Biochemist: What is the starting design, and how does it sit? These are the sequences.

Target, a DNA polymerase beta domain from Natranaerobiales: MEVKKICEILSDYFSKEEKVACVYLFGSTVNDDVKKNNDIDVAILFEENCSSFNRFDKRLEYASKLEDIFQKEVDVVNLESCDLYFIRQVMLNNILVLEKNRDRRVSFEVKQRKLFFDMKHLYDRYYDQMLKRLERGEEDG

Starting antibody Fv: VH: QVQLVESGGGVVQPGRSLRLSCAASGFPIRAVNTHWVRQTPDRGLEWVAIIRGTNGDKFYADSVKGRFTISRDNYKNTLYLQMNSLRAEDTAVYFCARRDPSQPFSSHLDYWGQGTLVTVSS VL: DIQMTQSPSTLSASVGDRVTITCRASQSIRHHLAWYQQKPGKAPKLLIYKRSNLQTGVPSRFSGSGSGTEFTLTISGLQPDDFVTYYCLQYYSGYTFGQGTKVEIK

Co-folded model of the target and the binder:
């Protein structure tokens, strides 16, 4: 099944889901690895106002129903339940399948990019430089 | 080099409290989901709690919900487990562990600390 | 909540043997399964993640297979250091360990 068809099916399926802000396709399917047994990997950004929902149960429900449609394994993740490294990898190589709330999506992506690079820059710079100075005995700084 | 070091274990009486610490090095705990897992000889390994790396959401096993609180200090790069209303069944070796960040799309645990023993007895 | 049933509880074998340890999930966990080795007094050590991917530094005599609800860890050519305890972990929905399998020298 071609990636374009996968995206059409996902868009149609999630268009009815009120609490879904946007949907991403990621993983091996995006990298043109549309081969025999590739899993379909789907990331969901929910609306901010659905904190009262059990997002875990929806993830499993979506995966089960999409497996029936695609006749292959489908992994569904709640993007906000992932850590910074996971989110960064999704953002580097994805297809935006559905965008029901542009402001929510853009705000999330900008925030996650800032968090990742602020954390990485600070950690890499200060800890690595400190260890190198201590290891080499440098005092001229 | 990734390292996790637990501390704060000891002997306490039932109904008392204890706080465990897990000092992390080689990665920022803010960026990675981190967990507490405990082990007893008769019940084996039991997952206890998670704190999410990005938003700090917390989840607990039913056996400890309402009594235990996971937290972290991002400046000290340290994970905590506050254990209140301790029971004899909470006697275990407590490990901290992290999600493997080198595998971006898998939630398995790659590095564990050495563990700290908590004994709840009269 | 997903239950994990690991078998056998204890396995007797000799150096050089091929052994198989099984974990069964109460519902499909797809490929979200890891295997751990634990030596007495030590933390669990990751052997295999995502059902069959060998962790860096783990000898190739360890292999994993299975799908859905039934998974196996195979050790081909047991070495003296392999006579320890093994656990499976599902991480598809929450985190649930198997009860463990102790591999003992015959």
């Amino acid at each position: 099944m071609e990636v374009k068809k996968i995206c059409e099916i996902l868009s149609d399926y999630f268009s009815k889901e009120e609490k879904v802000a946007c949907v991403y396709l990621f993983g091996s399917t995006v990298n043109d690895d549309v081969k025999k047994n590739n899993d379909i990997d789907v990331a969901i950004l929910f609306e901010e106002n659905c904190s009262s929902f059990n997002r875990f149960d929806k993830r499993l429900e979506y995966a089960s129903k999409l497996e029936d449609i695609f006749q292959k394994e489908v992994d569904v993740v709640n993007l906000e339940s992932c850590d910074l490294y996971f989110i960064r990898q999704v953002m580097l190589n994805n297809i935006l399948v559905l965008e029901k709330n542009r402001d929510r999506r853009v705000s999330f992506e900008v925030k996650q990019r800032k968090l990742f690079f602020d954390m990485k820059h600070l950690y890499d710079r200060y800890y690595d430089q400190m260890l190198k100075r201590l290891e080499r005995g440098e005092e001229d700084g | 080099q990734v390292q996790l070091v637990e501390s704060g274990g000891g002997v306490v009486q039932p109904g008392r409290s204890l706080r465990l610490s897990c000092a992390a090095s080689g990665f920022p705990i803010r960026a990675v989901n981190t967990h507490w897992v405990r082990q007893t000889p008769d019940r084996g390994l039991e997952w206890v709690a998670i704190i999410r790396g990005t938003n700090g959401d917390k989840f607990y096993a039913d056996s400890v919900k309402g009594r235990f609180t996971i937290s972290r200090d991002n400046y000290k790069n340290t994970l905590y487990l506050q254990m209140n209303s301790l029971r004899a069944e909470d006697t275990a070796v407590y490990f901290c562990a992290r999600r493997d960040p080198s595998q971006p799309f898998s939630s398995h645990l790659d590095y564990w600390g050495q563990g700290t023993l908590v004994t709840v007895s009269s | 909540d997903i239950q994990m049933t690991q078998s056998p509880s204890t396995l007797s074998a000799s150096v050089g043997d091929r052994v198989t340890i099984t974990c069964r999930a109460s519902q499909s966990i797809r490929h979200h399964l890891a295997w751990y080795q634990q030596k007495p007094g030590k933390a669990p050590k990751l052997l295999i993640y995502k059902r069959s991917n060998l962790q860096t530094g783990v000898p190739s005599r360890f292999s994993g297979s299975g799908s859905g609800t039934e998974f196996t860890l195979t050790i081909s050519g047991l070495q003296p250091d392999d006579f320890v305890t093994y656990y499976c972990l599902q991480y598809y929905s929450g985190y649930t360990f198997g009860q463990g399998t102790k591999v003992e020298i015959k």

Structural biologist: All structures and outcomes here are computed predictions, untested by experiment. Binder residues carry HC or LC, for heavy or light chain, numbered sequentially along each; unprefixed residues are the target's.

The HC loops surround the stretch from S81 to F86. HC N33 hydrogen-bonds to D83, HC R99 forms a salt bridge with it, and HC F105 rests against a largely hydrophobic patch. The LC meets acidic residues, including E67, E73 and D75.

Biochemist: The first trial pairs HC R30S with HC N33H. The arginine grazes L84 and L115, and the asparagine contacts D83. Is predicted binding compromised?

Structural biologist: Yes, severely. No reliable pose emerges, so there are no new contacts to interpret, and neither substitution can be blamed alone.

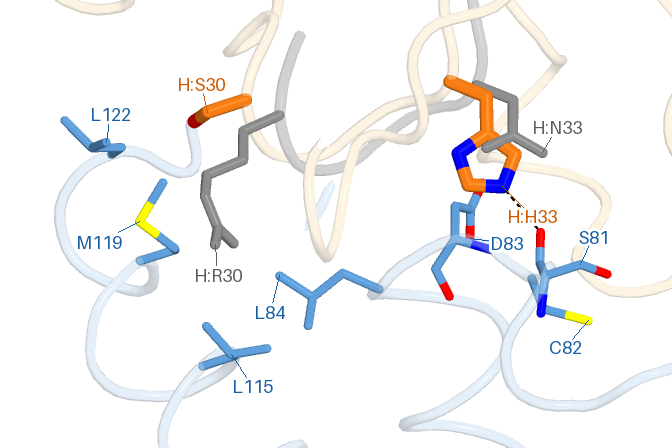
HC R30S and HC N33H near D83, L84 and L115, with old side chains gray, new ones orange and target residues blue. These views use one predicted model apiece and draw its polar contacts as dashes; the text follows the consensus of the predictions, so the two can differ.

Biochemist: HC F105 touches F26, F86, Q89 and V90. Would HC F105P bind less well?

Structural biologist: Yes, less well in the prediction. The pose shifts, and proline lies against V77, C82 and F86. It probably cannot span the patch that the aromatic ring covers.

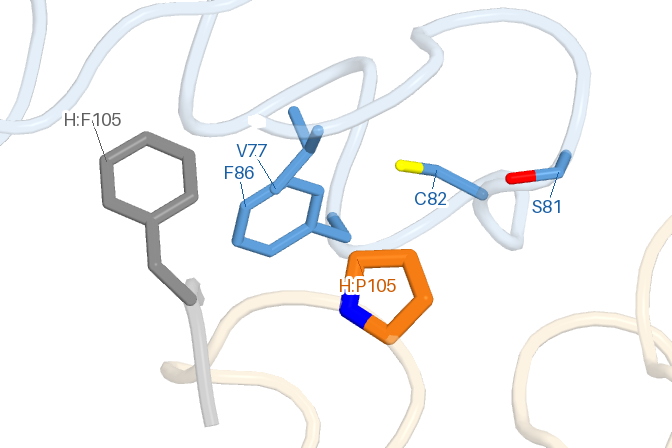
HC F105P near V77, C82 and F86, with the old binder overlaid on the new pose.

Biochemist: HC V32 sits against Y85. Would HC V32I hurt the grip?

Structural biologist: No, the modelled grip improves, making this the current lead. Isoleucine itself only brushes D83, but HC A31 gains a backbone hydrogen bond with Y85, and HC T54 reaches Q112 and L115. The extra bulk may resettle the neighboring loops.

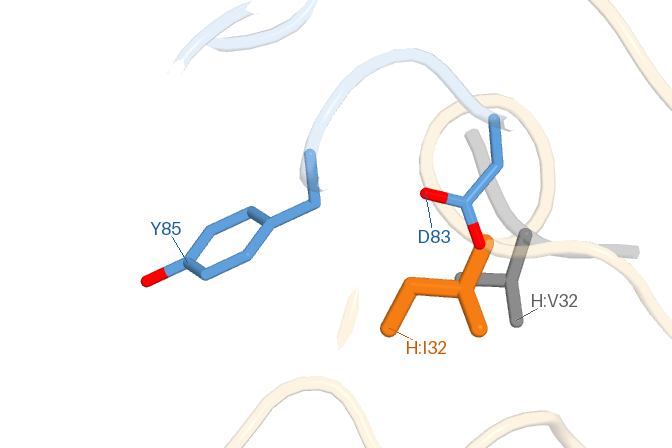
HC V32I with D83 and Y85.

Biochemist: In that lead, HC F105 covers its patch plus G27. Is binding impaired by HC F105L?

Structural biologist: Yes, predicted binding is impaired. Leucine touches F26 and D41 but loses F86, Q89 and V90, suggesting that hydrophobicity without the broad ring is insufficient.

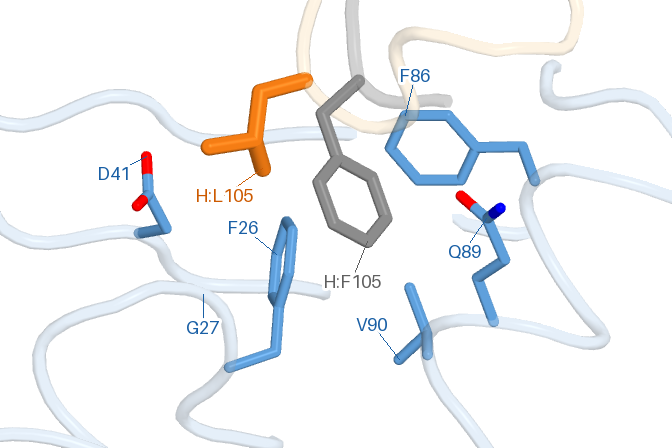
HC F105L with F26, D41, F86, Q89 and V90.

Biochemist: HC N33 lies against D83 and makes a backbone hydrogen bond to it. Should HC N33R be avoided?

Structural biologist: Yes, computed binding drops sharply. Arginine keeps those contacts and adds a salt bridge to D83, but HC T54 and HC N55 lose hydrogen bonds to Q112 and K111. The long side chain may crowd a site where HC R99 already supplies positive charge.

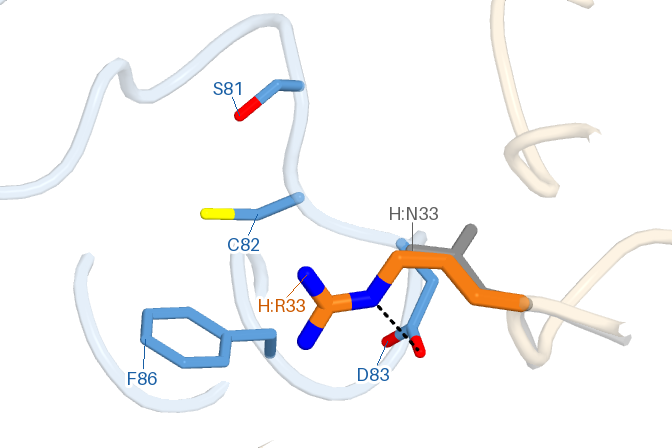
HC N33R with S81, C82, D83 and F86.

Biochemist: Next, HC N33T comes with HC T54Y. The asparagine holds D83, while HC T54 touches L84, Q112 and L115. Which way does affinity move?

Structural biologist: Downward, as predicted for the pair. Tyrosine adds contacts with D83 and I87, but HC T33 hardly reaches D83, and HC A31 loses its backbone bonds to L84 and Y85. Those losses may outweigh the added packing.

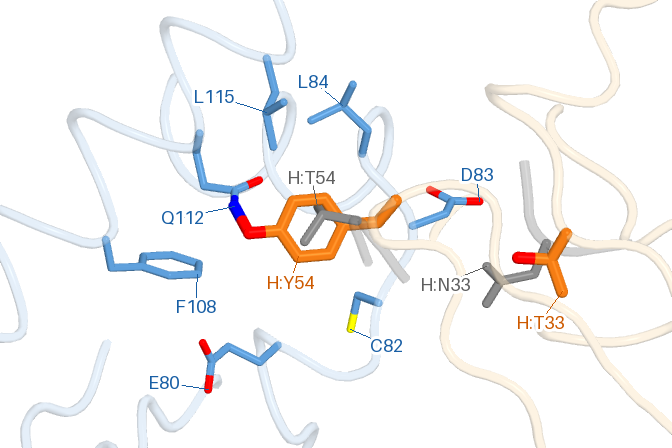
HC N33T and HC T54Y with D83, L84, Q112 and L115.

Biochemist: HC P101 leans on Y85. Does HC P101V compromise binding?

Structural biologist: No, it's a predicted improvement and joins HC V32I in the current lead. Valine still meets Y85, while HC A31 regains packing on L84 but loses its backbone bond to Y85. Removing proline may relax the loop, though the contacts don't clearly explain the gain.

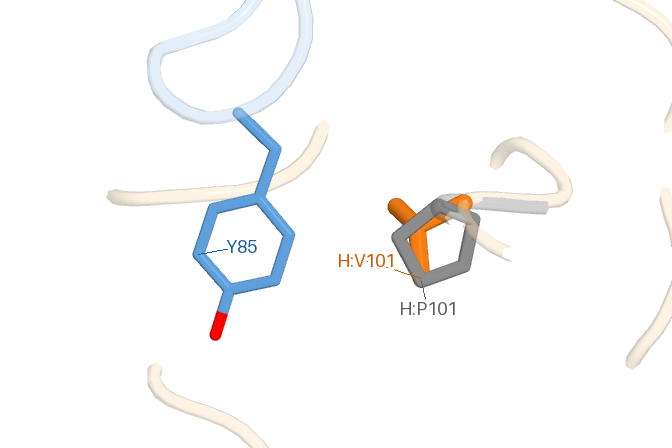
HC P101V beside Y85.

Biochemist: HC R52 rests against S81. Would HC R52E bind less well?

Structural biologist: No, it is expected to bind better, and it is carried forward. Glutamate keeps the contact and adds a hydrogen bond to S81. Its carboxylate plausibly suits the serine hydroxyl, despite the acidic residues nearby.

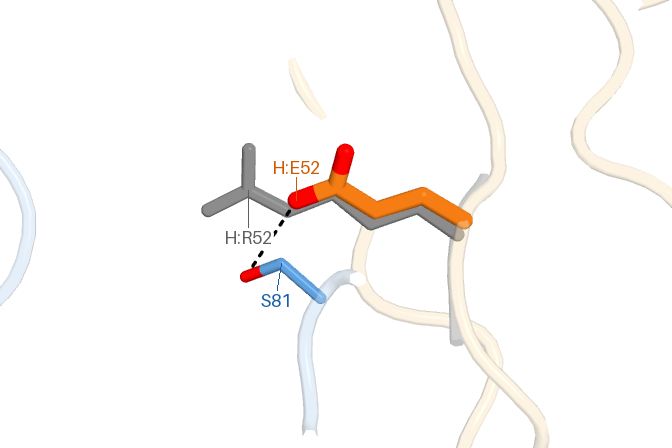
HC R52E beside S81.

Biochemist: HC F105 still spans F26, G27, F86, Q89 and V90. Would HC F105L hurt the grip of this newer lead?

Structural biologist: Yes, it weakens predicted binding again. Leucine holds F26 and F86 this time but misses the rest, so incomplete coverage remains the likely cause.

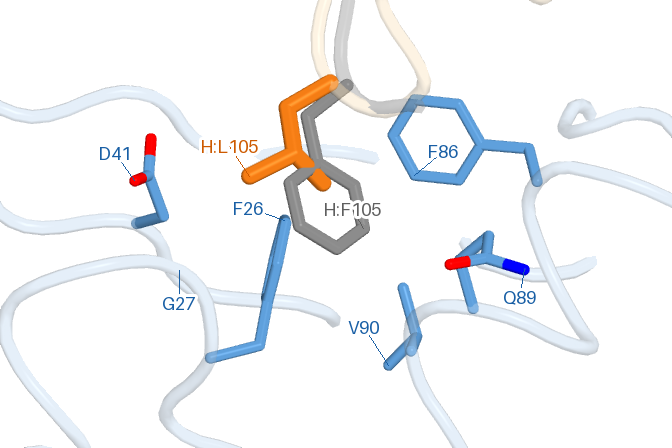
HC F105L with F26, G27, F86, Q89 and V90.

Biochemist: HC N55 only skims E80 and K111. Is binding impaired by HC N55Y?

Structural biologist: Yes, in the model. Tyrosine hydrogen-bonds to E80 and Q112, but HC N33 and HC E52 lose their bonds to S81, and HC T54 its bond to Q112. The ring seems to make its contacts at its neighbors' expense.

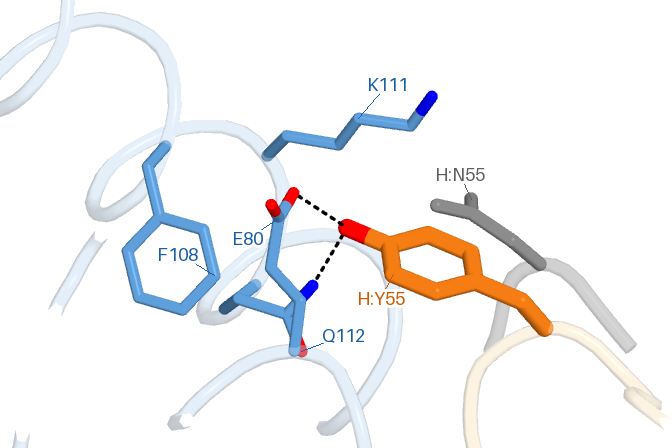
HC N55Y with E80, K111 and Q112.

Biochemist: Consider HC A31N with HC D57G. The alanine nestles against L84 and Y85, bonding backbone to backbone with both; the aspartate grazes R55. Should this pair be avoided?

Structural biologist: Yes, predicted binding falls steeply. HC N31 keeps L84 but loses Y85, and HC G57 makes no stable contact. A larger polar residue may fit poorly there, or glycine may loosen its loop; this trial cannot separate them.

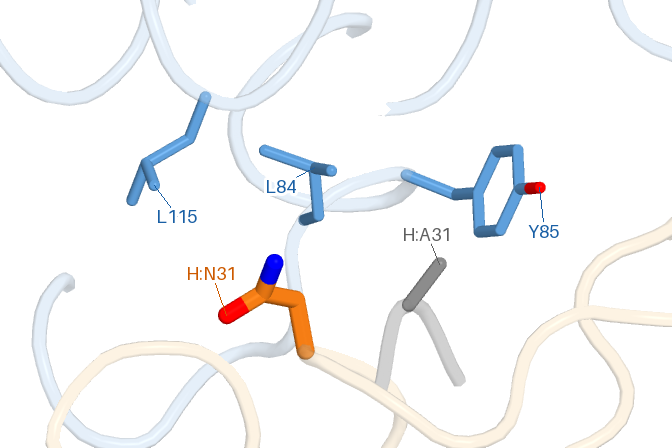
HC A31N with L84, Y85 and L115.

Biochemist: HC N33 now bonds to the S81 backbone as well as D83. Where does affinity go with HC N33S?

Structural biologist: Far downward, by prediction. Serine hydrogen-bonds to D83 but loses S81, the pose shifts, and HC E52 loses its S81 bond too. Since arginine also fares badly, asparagine's particular length and amide geometry probably matter.

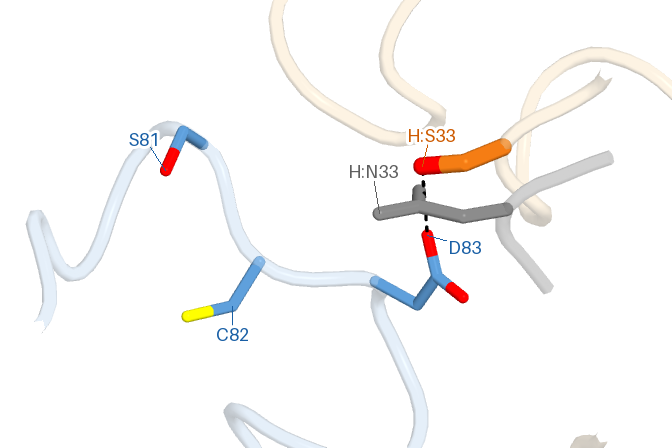
HC N33S with S81, C82 and D83.

Biochemist: What about HC N33H with HC F105S? The asparagine links S81 and D83, and the phenylalanine covers the patch around F26 and F86. Is binding compromised?

Structural biologist: Yes, heavily, in the prediction. The pose moves; histidine retains bonds to S81 and D83, while serine leaves the patch for D75. Losing the aromatic ring would fit the earlier trials, but histidine may contribute too.

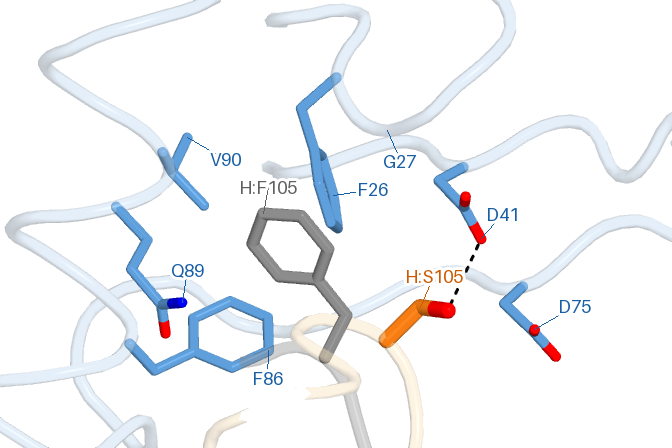
HC F105S with F26, D75, F86, Q89 and V90.

Biochemist: Now HC G53A with LC G94S. HC G53 lightly touches E80 through D83, and LC G94 has no consistent contact. Would this variant bind less well?

Structural biologist: No, it is predicted to bind better and becomes the current lead. Alanine settles against D83, and serine grazes F56. HC T54 trades L84, Q112 and L115 for I87 and a bond to the C82 backbone. Replacing glycines may steady the loops, though neither substitution earns the credit alone.

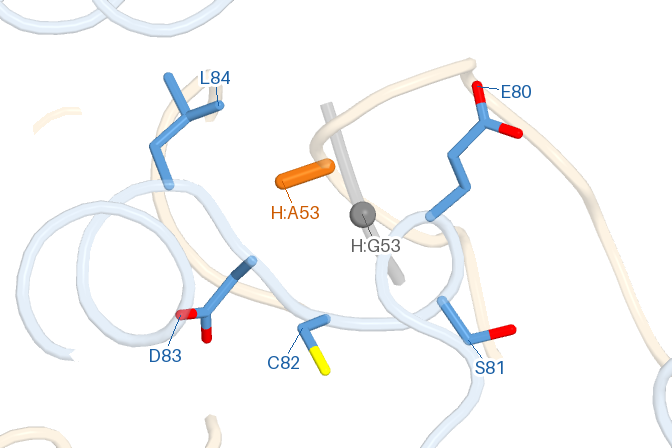
HC G53A with E80, S81, C82, D83 and L84.

Biochemist: HC F27 just brushes Y123, and HC V101 contacts Y85. Would HC F27E with HC V101I hurt the grip?

Structural biologist: No, predicted binding holds about steady, so the current lead stays. Both new residues lie against Y85. LC K50 gains a salt bridge to D39, while HC N33 and HC R99 each lose some contact with D83, so the changes may cancel.

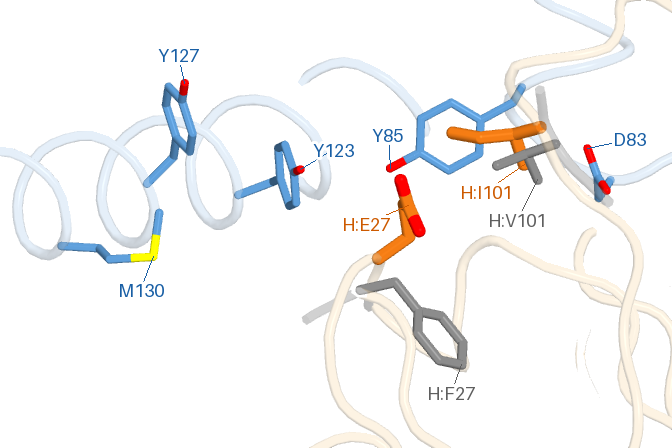
HC F27E and HC V101I with D83, Y85 and Y123.

Biochemist: Which design is best overall?

Structural biologist: The one carrying HC V32I, HC R52E, HC G53A, HC P101V and LC G94S. Its predicted binding is far better than the starting design's, with a confidently modelled interface.

Its sequence is: VH: QVQLVESGGGVVQPGRSLRLSCAASGFPIRAINTHWVRQTPDRGLEWVAIIEATNGDKFYADSVKGRFTISRDNYKNTLYLQMNSLRAEDTAVYFCARRDVSQPFSSHLDYWGQGTLVTVSS VL: DIQMTQSPSTLSASVGDRVTITCRASQSIRHHLAWYQQKPGKAPKLLIYKRSNLQTGVPSRFSGSGSGTEFTLTISGLQPDDFVTYYCLQYYSSYTFGQGTKVEIK

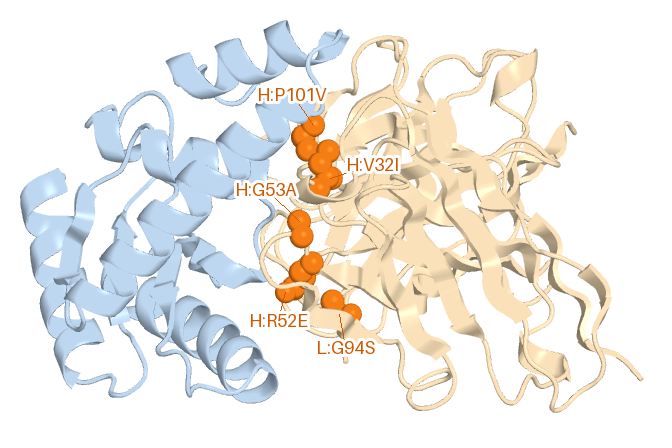
The whole final complex, with the target pale blue, the binder pale orange and side chains that differ from the start as orange spheres.

Biochemist: So what does this target want from a binder?

Structural biologist: The predictions favor a close fit around S81 through F86. That means asparagine at HC 33 linking S81 and D83, glutamate at HC 52 bonding to S81, and branched hydrophobic residues at HC 32 and HC 101 beside Y85. They also favor phenylalanine at HC 105, spanning F26, F86, Q89 and V90. Alanine at HC 53 and serine at LC 94 are supported only as a pair.

HC R99 bridging to D83, LC R30 bridging to E67, and LC H31 and LC H32 bonding to E73 and D75 complete the modelled interface, though no trial varies them.

The predictions argue against replacing HC N33, shrinking HC F105 or putting tyrosine at HC 55, and they warrant caution about enlarging HC A31. An added salt bridge or hydrogen bond is a poor trade when it disturbs the surrounding contacts.